Side-chain swaps in a minibinder against Listeria dUTPase

The target, dUTPase from Listeria: MNLVKMLAAQNDFDQQVIASHGIQWTDEEYFRNTLVALDIELSEFANEAQWFKVWKKDKQINQEKLLEEYIDALHFMLSIANQKNFEGFMSIYIDAIEELRESGFDGGLNGIYLELKHNLLRMTEADDGQEFVLKYAKSEYSFKMSWYLFIAIGMIGFDFTIEQIETAYFQKMNINKKRQKNGY

The starting binder, 70 residues long: MNKEIASKFLIKLLVLMVLFLLLEQIGRPVDKSLIKEAAKLINEFIEENGGKATEDQIEDMGEELFEKFK

The predicted pose of the binder on its target:
Amino acid sequence: MNLVKMLAAQNDFDQQVIASHGIQWTDEEYFRNTLVALDIELSEFANEAQWFKVWKKDKQINQEKLLEEYIDALHFMLSIANQKNFEGFMSIYIDAIEELRESGFDGGLNGIYLELKHNLLRMTEADDGQEFVLKYAKSEYSFKMSWYLFIAIGMIGFDFTIEQIETAYFQKMNINKKRQKNGY
Amino acid sequence: MNKEIASKFLIKLLVLMVLFLLLEQIGRPVDKSLIKEAAKLINEFIEENGGKATEDQIEDMGEELFEKFK
């Protein structure tokens, strides 16, 4: 996955949105708004994935819609990374994902999803100048964990490939750029 | 804070994060062979601890693997 290219494309798009809509947020207001948007897109992803809907006997999953919701969430993960300068915490060894696949999600998708949400919310807490976990600041650890869990849900939970994710990201970005130009 | 973690997935992820952080700090390349051997040792660590580990035990395991692979 070409994170350098994706982060650059995301930053360019986000700056254009800010400029064309006259957004006058502080950095903190913008960050919190981005987190709310991410929280919503993750919920929409779970709603399409349907694993929690125990009352539904026949869960027909729309794979195209599922990937679309995942990419919508990815958009905001990349925006957060740019806003906080967290690109250095996005390194993922694919061979490590494959070793994690062998373990599977003990506690299922509910456990991993709630852990992801917990780490996203923890990013809103003030850093207190102490090392939090493993020599990271609280926000740095929380972002790195969120990113790994997000990728693991997609690749391990739903068998998305790196190629599918990257391709769908740029396809969606092209659509979003056209909508932005047209006053959408 | 020495939180106990009872998710094998999370324990394995966290130990690997410690290991990769430390190896990257000294410029040690991380290849597939290293990752596979580390994962095997982490699985043994998890089993020996009954499927759980504290944050301190996770950090100690990551540092132990770092000393082995550095």
């Amino acid at each position: 996955m070409n994170l350098v290219k994706m982060l650059a494309a995301q930053n360019d798009f986000d700056q254009q949105v800010i400029a064309s809509h006259g957004i006058q947020w502080t950095d903190e207001e913008y960050f919190r708004n981005t987190l709310v948007a991410l929280d919503i897109e993750l919920s929409e992803f779970a709603n399409e994935a349907q694993w929690f809907k125990v009352w539904k006997k026949d869960k027909q999953i729309n794979q195209e819609k599922l990937l679309e919701e995942y990419i919508d969430a990815l958009h905001f993960m990349l925006s957060i990374a740019n806003q906080k300068n967290f690109e250095g915490f996005m390194s993922i060894y694919i061979d490590a994902i494959e070793e994690l696949r062998e373990s599977g999600f003990d506690g299922g998708l509910n456990g991993i999803y709630l852990e992801l949400k917990h780490n996203l919310l923890r990013m809103t807490e003030a850093d207190d100048g102490q090392e939090f976990v493993l020599k990271y600041a609280k926000s740095e650890y929380s972002f790195k964990m969120s990113w790994y869990l997000f990728i693991a849900i997609g690749m391990i939970g739903f068998d998305f490939t790196i190629e599918q994710i990257e391709t769908a990201y740029f396809q969606k970005m092209n659509i979003n750029k056209k909508r932005q130009k047209n006053g959408y | 804070m020495n939180k106990e973690i009872a998710s094998k997935f999370l324990i394995k992820l966290l130990v690997l994060m410690v290991l990769f952080l430390l190896l990257e700090q000294i410029g040690r390349p991380v290849d597939k062979s290293l990752i596979k051997e580390a994962a095997k040792l982490i699985n043994e660590f998890i089993e020996e601890n009954g499927g759980k580990a504290t944050e301190d035990q996770i950090e100690d395991m990551g540092e132990e693997l770092f000393e082995k692979f550095k």

The site combines nonpolar and aromatic target residues, including Y93, A96, L100, M145 and Y148, with charged ones such as D95, E99 and D106. The binder meets it mainly through its first helix, with further contacts from the second and third. Every residue named below with a number above 70 is the target's, and the rest are the binder's. All structures and outcomes here are model predictions, untested by experiment. Each round makes one swap in the current lead, the best design so far.

Q: Round 1 makes the swap V30Y in a binder loop, where valine rests against the target's Y93. What does an aromatic ring do here?

A: The modelled interaction gets weaker, and valine stays. Y30 still touches Y93, but the binder's I35 loses contact with Y93 and A96. The bulky ring may displace its neighbor, a cost that a new salt bridge from K36 to E99 does not appear to repay.

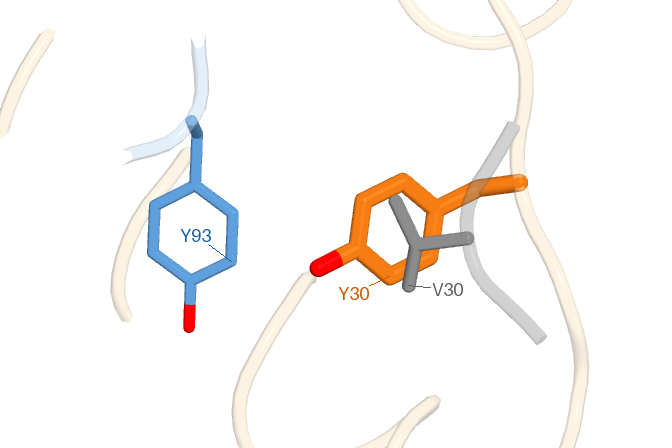
V30Y beside target Y93, with the old side chain in gray, the new one in orange and the target residue in blue. The close-ups each come from a single predicted structure, whose polar contacts are dashed; some don't hold up in repeat predictions, and the text doesn't count them.

Q: In the first helix, L10 lies against the target's E115. How does L10R fare?

A: The calculation finds little difference, so leucine is kept. R10 forms a salt bridge with E115. The attraction may be offset by the cost of drawing both charges away from water.

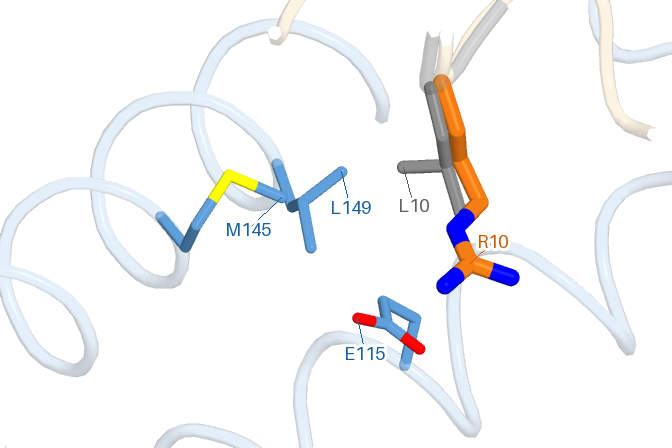
L10R with target E115, M145 and L149.

Q: One turn along, L13 sits among the target's L100, M145 and Y148. What follows from L13E?

A: The swap is strongly disfavored by the calculation and is dropped. E13 hydrogen bonds to Y148 but gives up L100 and M145, while the binder's K12 lets go of E99. A carboxylate is probably costly to bury in such nonpolar surroundings.

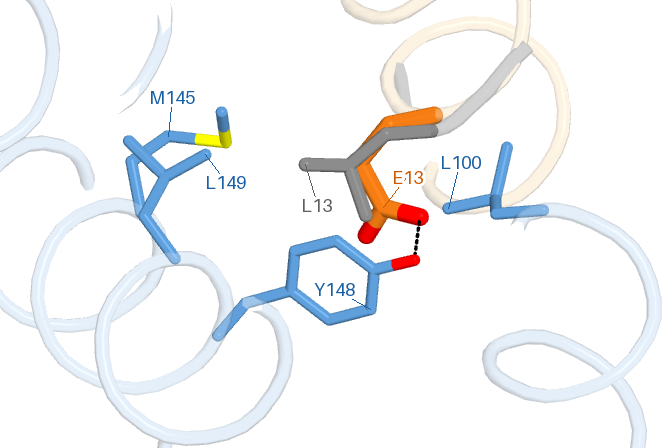
L13E with target L100, M145, Y148 and L149.

Q: L16, also in the first helix, only grazes the target's A96. What happens with L16F?

A: The modelled interaction gets stronger, and this design becomes the current lead. F16 lies against both A96 and E99. The larger ring seems to fill a space that leucine cannot span; even a glutamate offers carbon atoms for a ring to rest on.

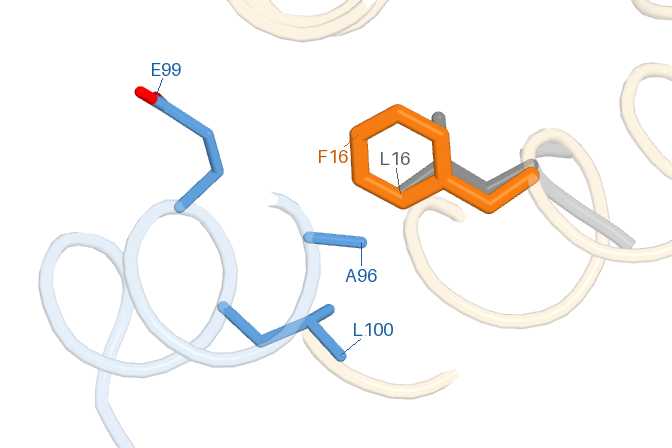
L16F with target A96, E99 and L100.

Q: Next along that helix face, F20 contacts the target's Y93 and A96. What is the effect of F20M?

A: The prediction hardly moves, and phenylalanine remains. M20 has no lasting contact with the target, but F9 gains G104 and A152, and M17 gains a backbone hydrogen bond with Y136. These gains may balance the loss of the ring.

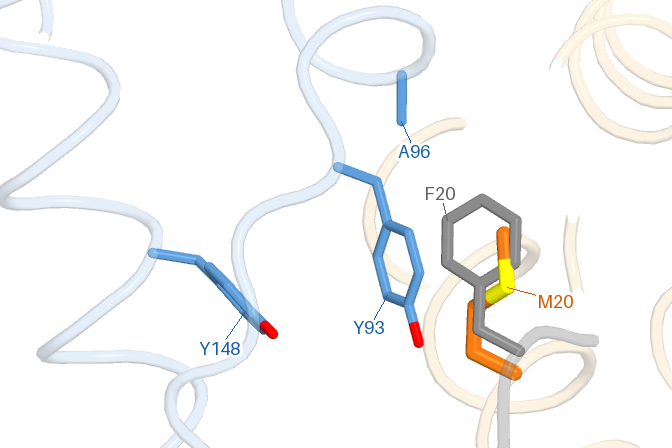
F20M with target Y93, A96 and Y148.

Q: Round 6 returns to the leucine beside the target's E115. How does L10S compare with the current lead?

A: The calculation disfavors it, so L10 stays. Serine only brushes E115 and M145. Since arginine is tolerated here, the position seems to need a side chain long enough to reach the target, whether charged or not.

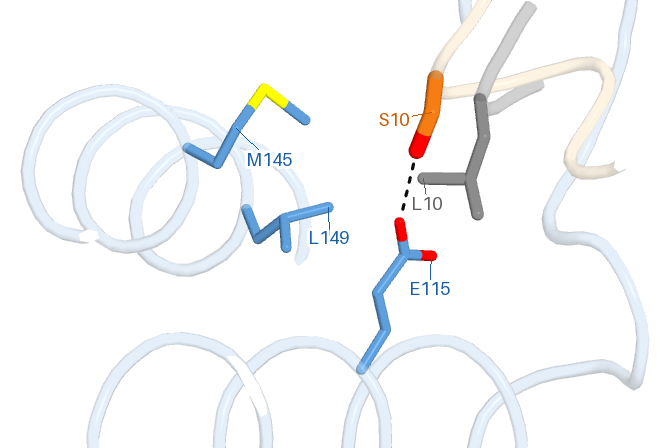
L10S with target E115, M145 and L149.

Q: The loop residue V30 still leans on the target's Y93. What comes of V30I?

A: This swap is favored by the calculation and joins F16 in the current lead. I30 keeps the Y93 contact. Elsewhere, F9 reaches G104, and M17 settles against Y136 with a backbone hydrogen bond. One extra carbon may improve the fit without the crowding suspected for tyrosine, though the local contacts alone do not explain the gain.

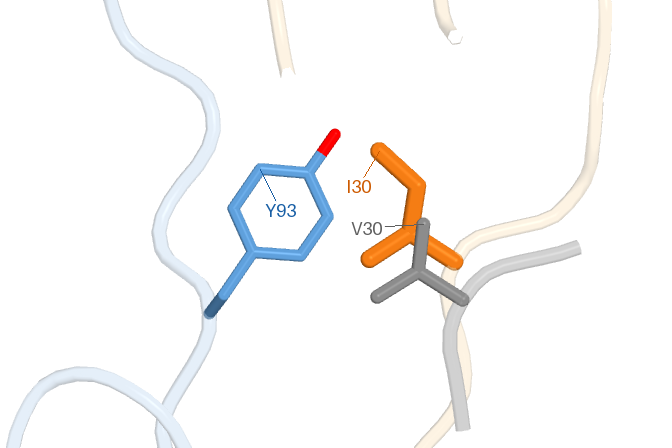
V30I beside target Y93.

Q: In the second helix, I35 touches the target's Y93, D95 and A96. How does I35Y turn out?

A: The modelled interaction gets much weaker, and isoleucine is retained. Y35 touches the same residues, and the changes elsewhere are modest, including K12 no longer resting on E99. The contacts do not account for so large a loss, but the space may be too tight for tyrosine.

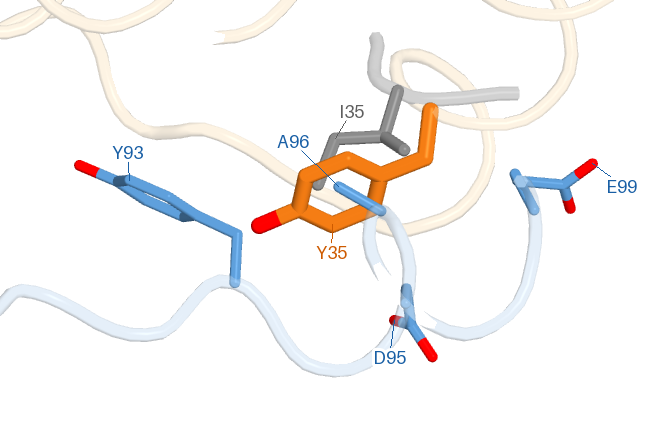
I35Y with target Y93, D95, A96 and E99.

Q: In the current lead, L13 contacts the target's L100 and M145. What does L13A do?

A: It makes the modelled interaction far weaker and is set aside. A13 touches L100 and Y148 but not M145, and the neighboring L14 loses L134 and Y141. Taken with L13E, this suggests that position 13 needs both nonpolar character and bulk.

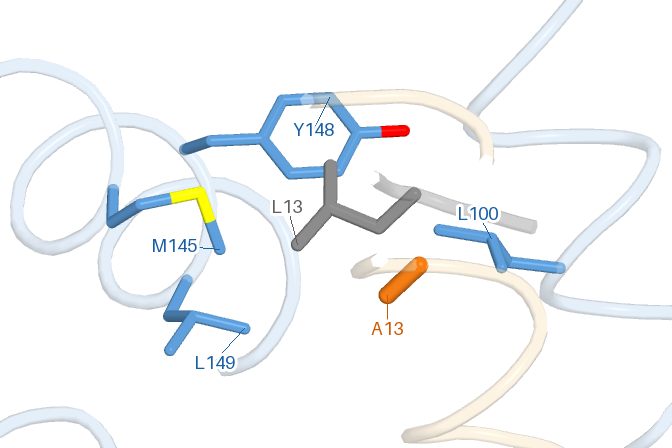
L13A with target L100, M145, Y148 and L149.

Q: K8, at the start of the first helix, makes a backbone hydrogen bond with the target's D106. Does K8T change the picture?

A: The computed result is about level, and lysine stays. T8 keeps the backbone bond and adds another hydrogen bond to D106, while K12 stops resting on E99 and L100. The gain and loss may cancel, and a backbone bond can survive a change of side chain.

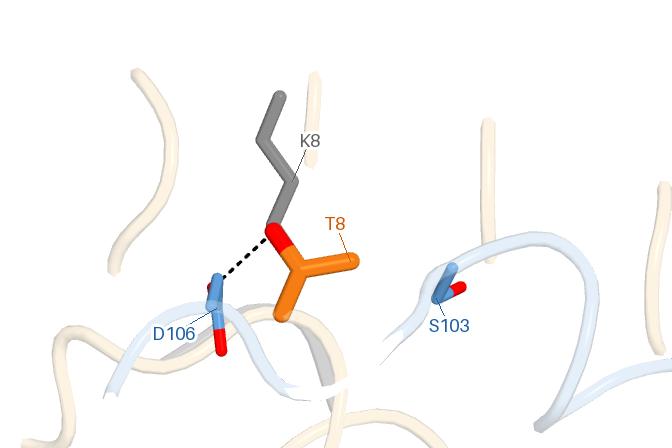
K8T with target S103 and D106.

Q: A39, in the second helix, sits against the target's E99. What is the result of A39H?

A: Histidine is disfavored by the calculation, so alanine remains. H39 hydrogen bonds to E99 and touches both it and L100, but K12 loses its contact with E99, including the hydrogen bond to that residue's backbone. The larger side chain seems to gain its contacts at the expense of K12.

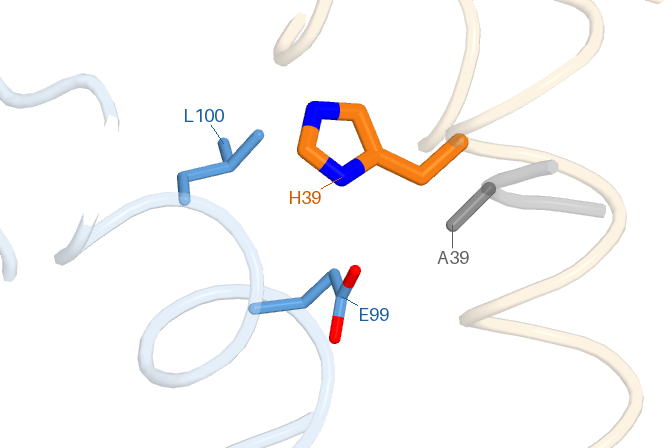
A39H with target E99 and L100.

Q: Late in the first helix, L22 lies along K135 in a target loop. How does L22D fare?

A: The modelled interaction is essentially unchanged, and the swap is not kept. D22 forms a salt bridge with K135, but the binder's E59 loses its own bridge to that lysine, and L21 loses touch with it too. In effect, one acidic partner appears to replace another.

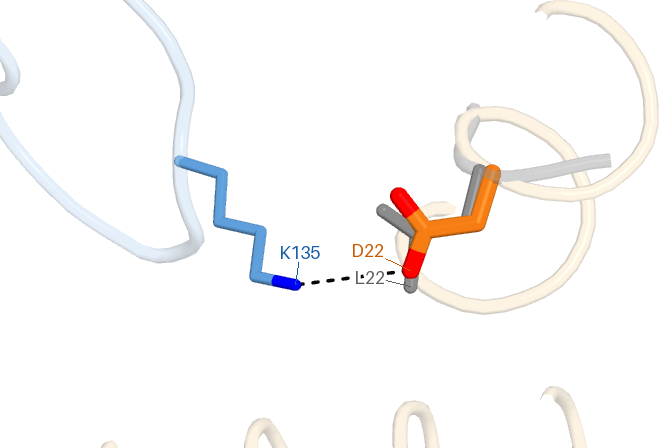
L22D beside target K135.

Q: M17, midway along the first helix, touches the target's Y136, Y141, K144 and M145, and has a backbone hydrogen bond with Y136. What happens with M17Q?

A: The modelled interaction weakens, and methionine keeps its place. Q17 hydrogen bonds to K144 and lies against K144 and Y148, but leaves Y136, Y141 and M145. Glutamine is similar in length, so its polar amide is the likely mismatch with this largely nonpolar patch.

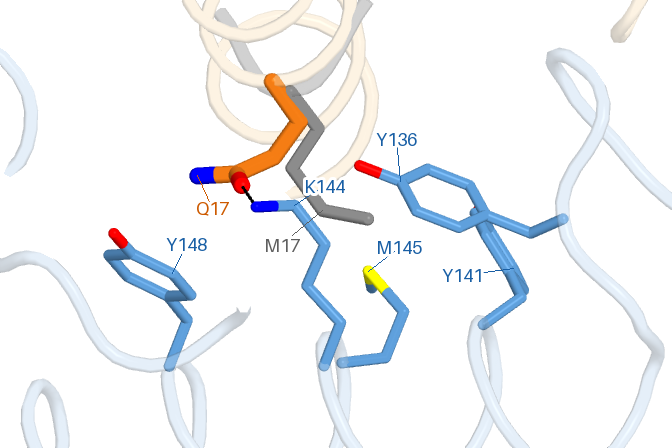
M17Q with target Y136, Y141, K144, M145 and Y148.

Q: K32, in the second helix, rests on the target's D95. What does K32N bring?

A: The calculation has no clear preference, leaving lysine in place. N32 still touches D95, and K12 gains a salt bridge with E99. A positive charge at position 32 seems dispensable, despite the nearby acid.

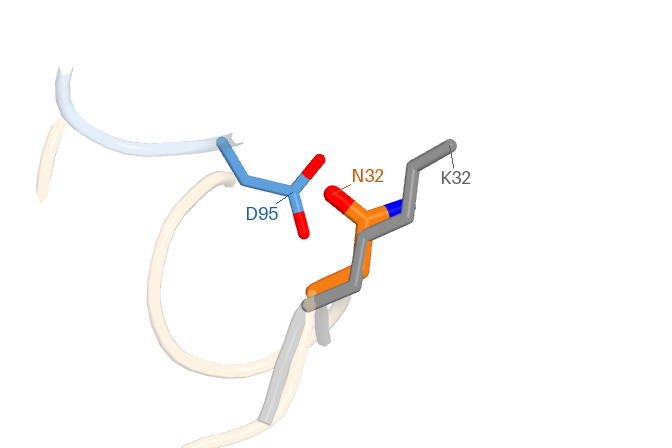
K32N beside target D95.

Q: F16, carried since round 4, covers the target's A96 and E99. How does F16N compare?

A: The calculation disfavors it heavily, and F16 stays. N16 scarcely reaches A96, and K12 loses its hold on E99. With leucine, phenylalanine and asparagine compared, the likely need here is a large nonpolar surface.

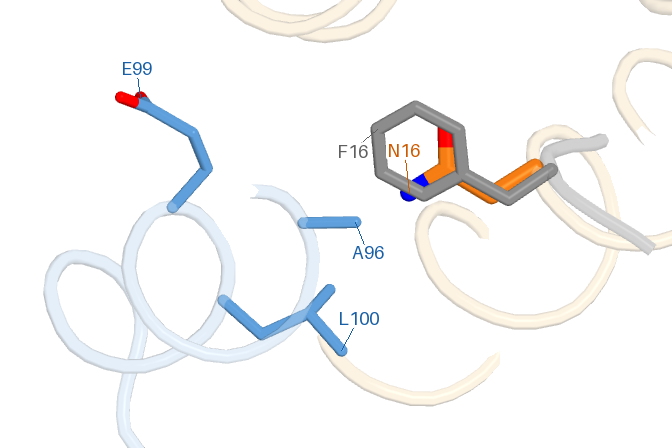
F16N with target A96, E99 and L100.

Q: Q57, in the third helix, makes no lasting contact with the target. What follows from Q57M?

A: The modelled interaction stays much the same, and glutamine is kept. M57 does not engage the target either, which probably explains the result. New contacts from K8 to D106 and from F9 to A152 bring no evident benefit.

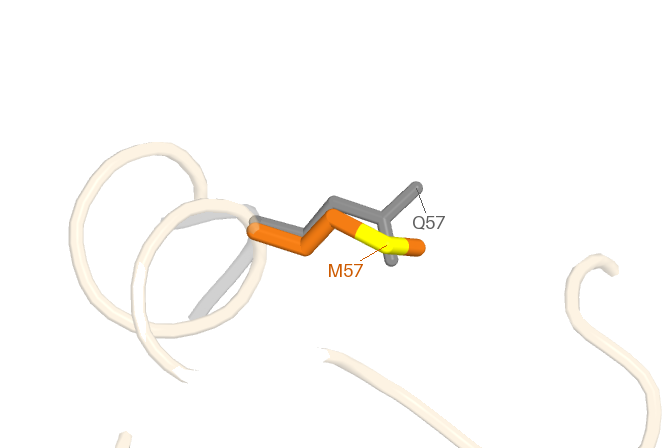
Q57M, with no target residue near enough to be drawn.

The best design overall carries L16F and V30I, and its modelled interaction is far stronger than that of the starting binder. Its sequence is: MNKEIASKFLIKLLVFMVLFLLLEQIGRPIDKSLIKEAAKLINEFIEENGGKATEDQIEDMGEELFEKFK

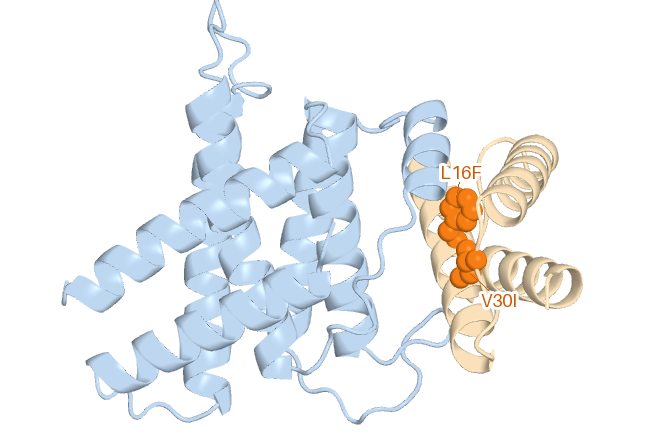
The whole final complex, with the target in pale blue, the binder in pale orange and the side chains from L16F and V30I as orange spheres.

Against this target, the predictions favor a broad nonpolar face on the binder's first helix: leucine at 13 against L100 and M145, phenylalanine at 16 over A96 and E99, methionine at 17 among Y136, Y141 and M145, and a long side chain at 10. F9 and K12 also make extensive modelled contacts, though neither is varied. Around the target's Y93, the calculation prefers medium-sized, branched side chains, with isoleucine at both 30 and 35. Beside E99, it prefers the small alanine at 39 to histidine.

The predictions argue against small or polar residues at 13 and 16, glutamine at 17, serine at 10, and tyrosine at 30 or 35. Positions 8, 20, 22, 32 and 57 tolerate the swaps tried. No swap whose new side chain adds a salt bridge or hydrogen bond improves on the current lead; the predicted gains come from nonpolar side chains sized to the available space.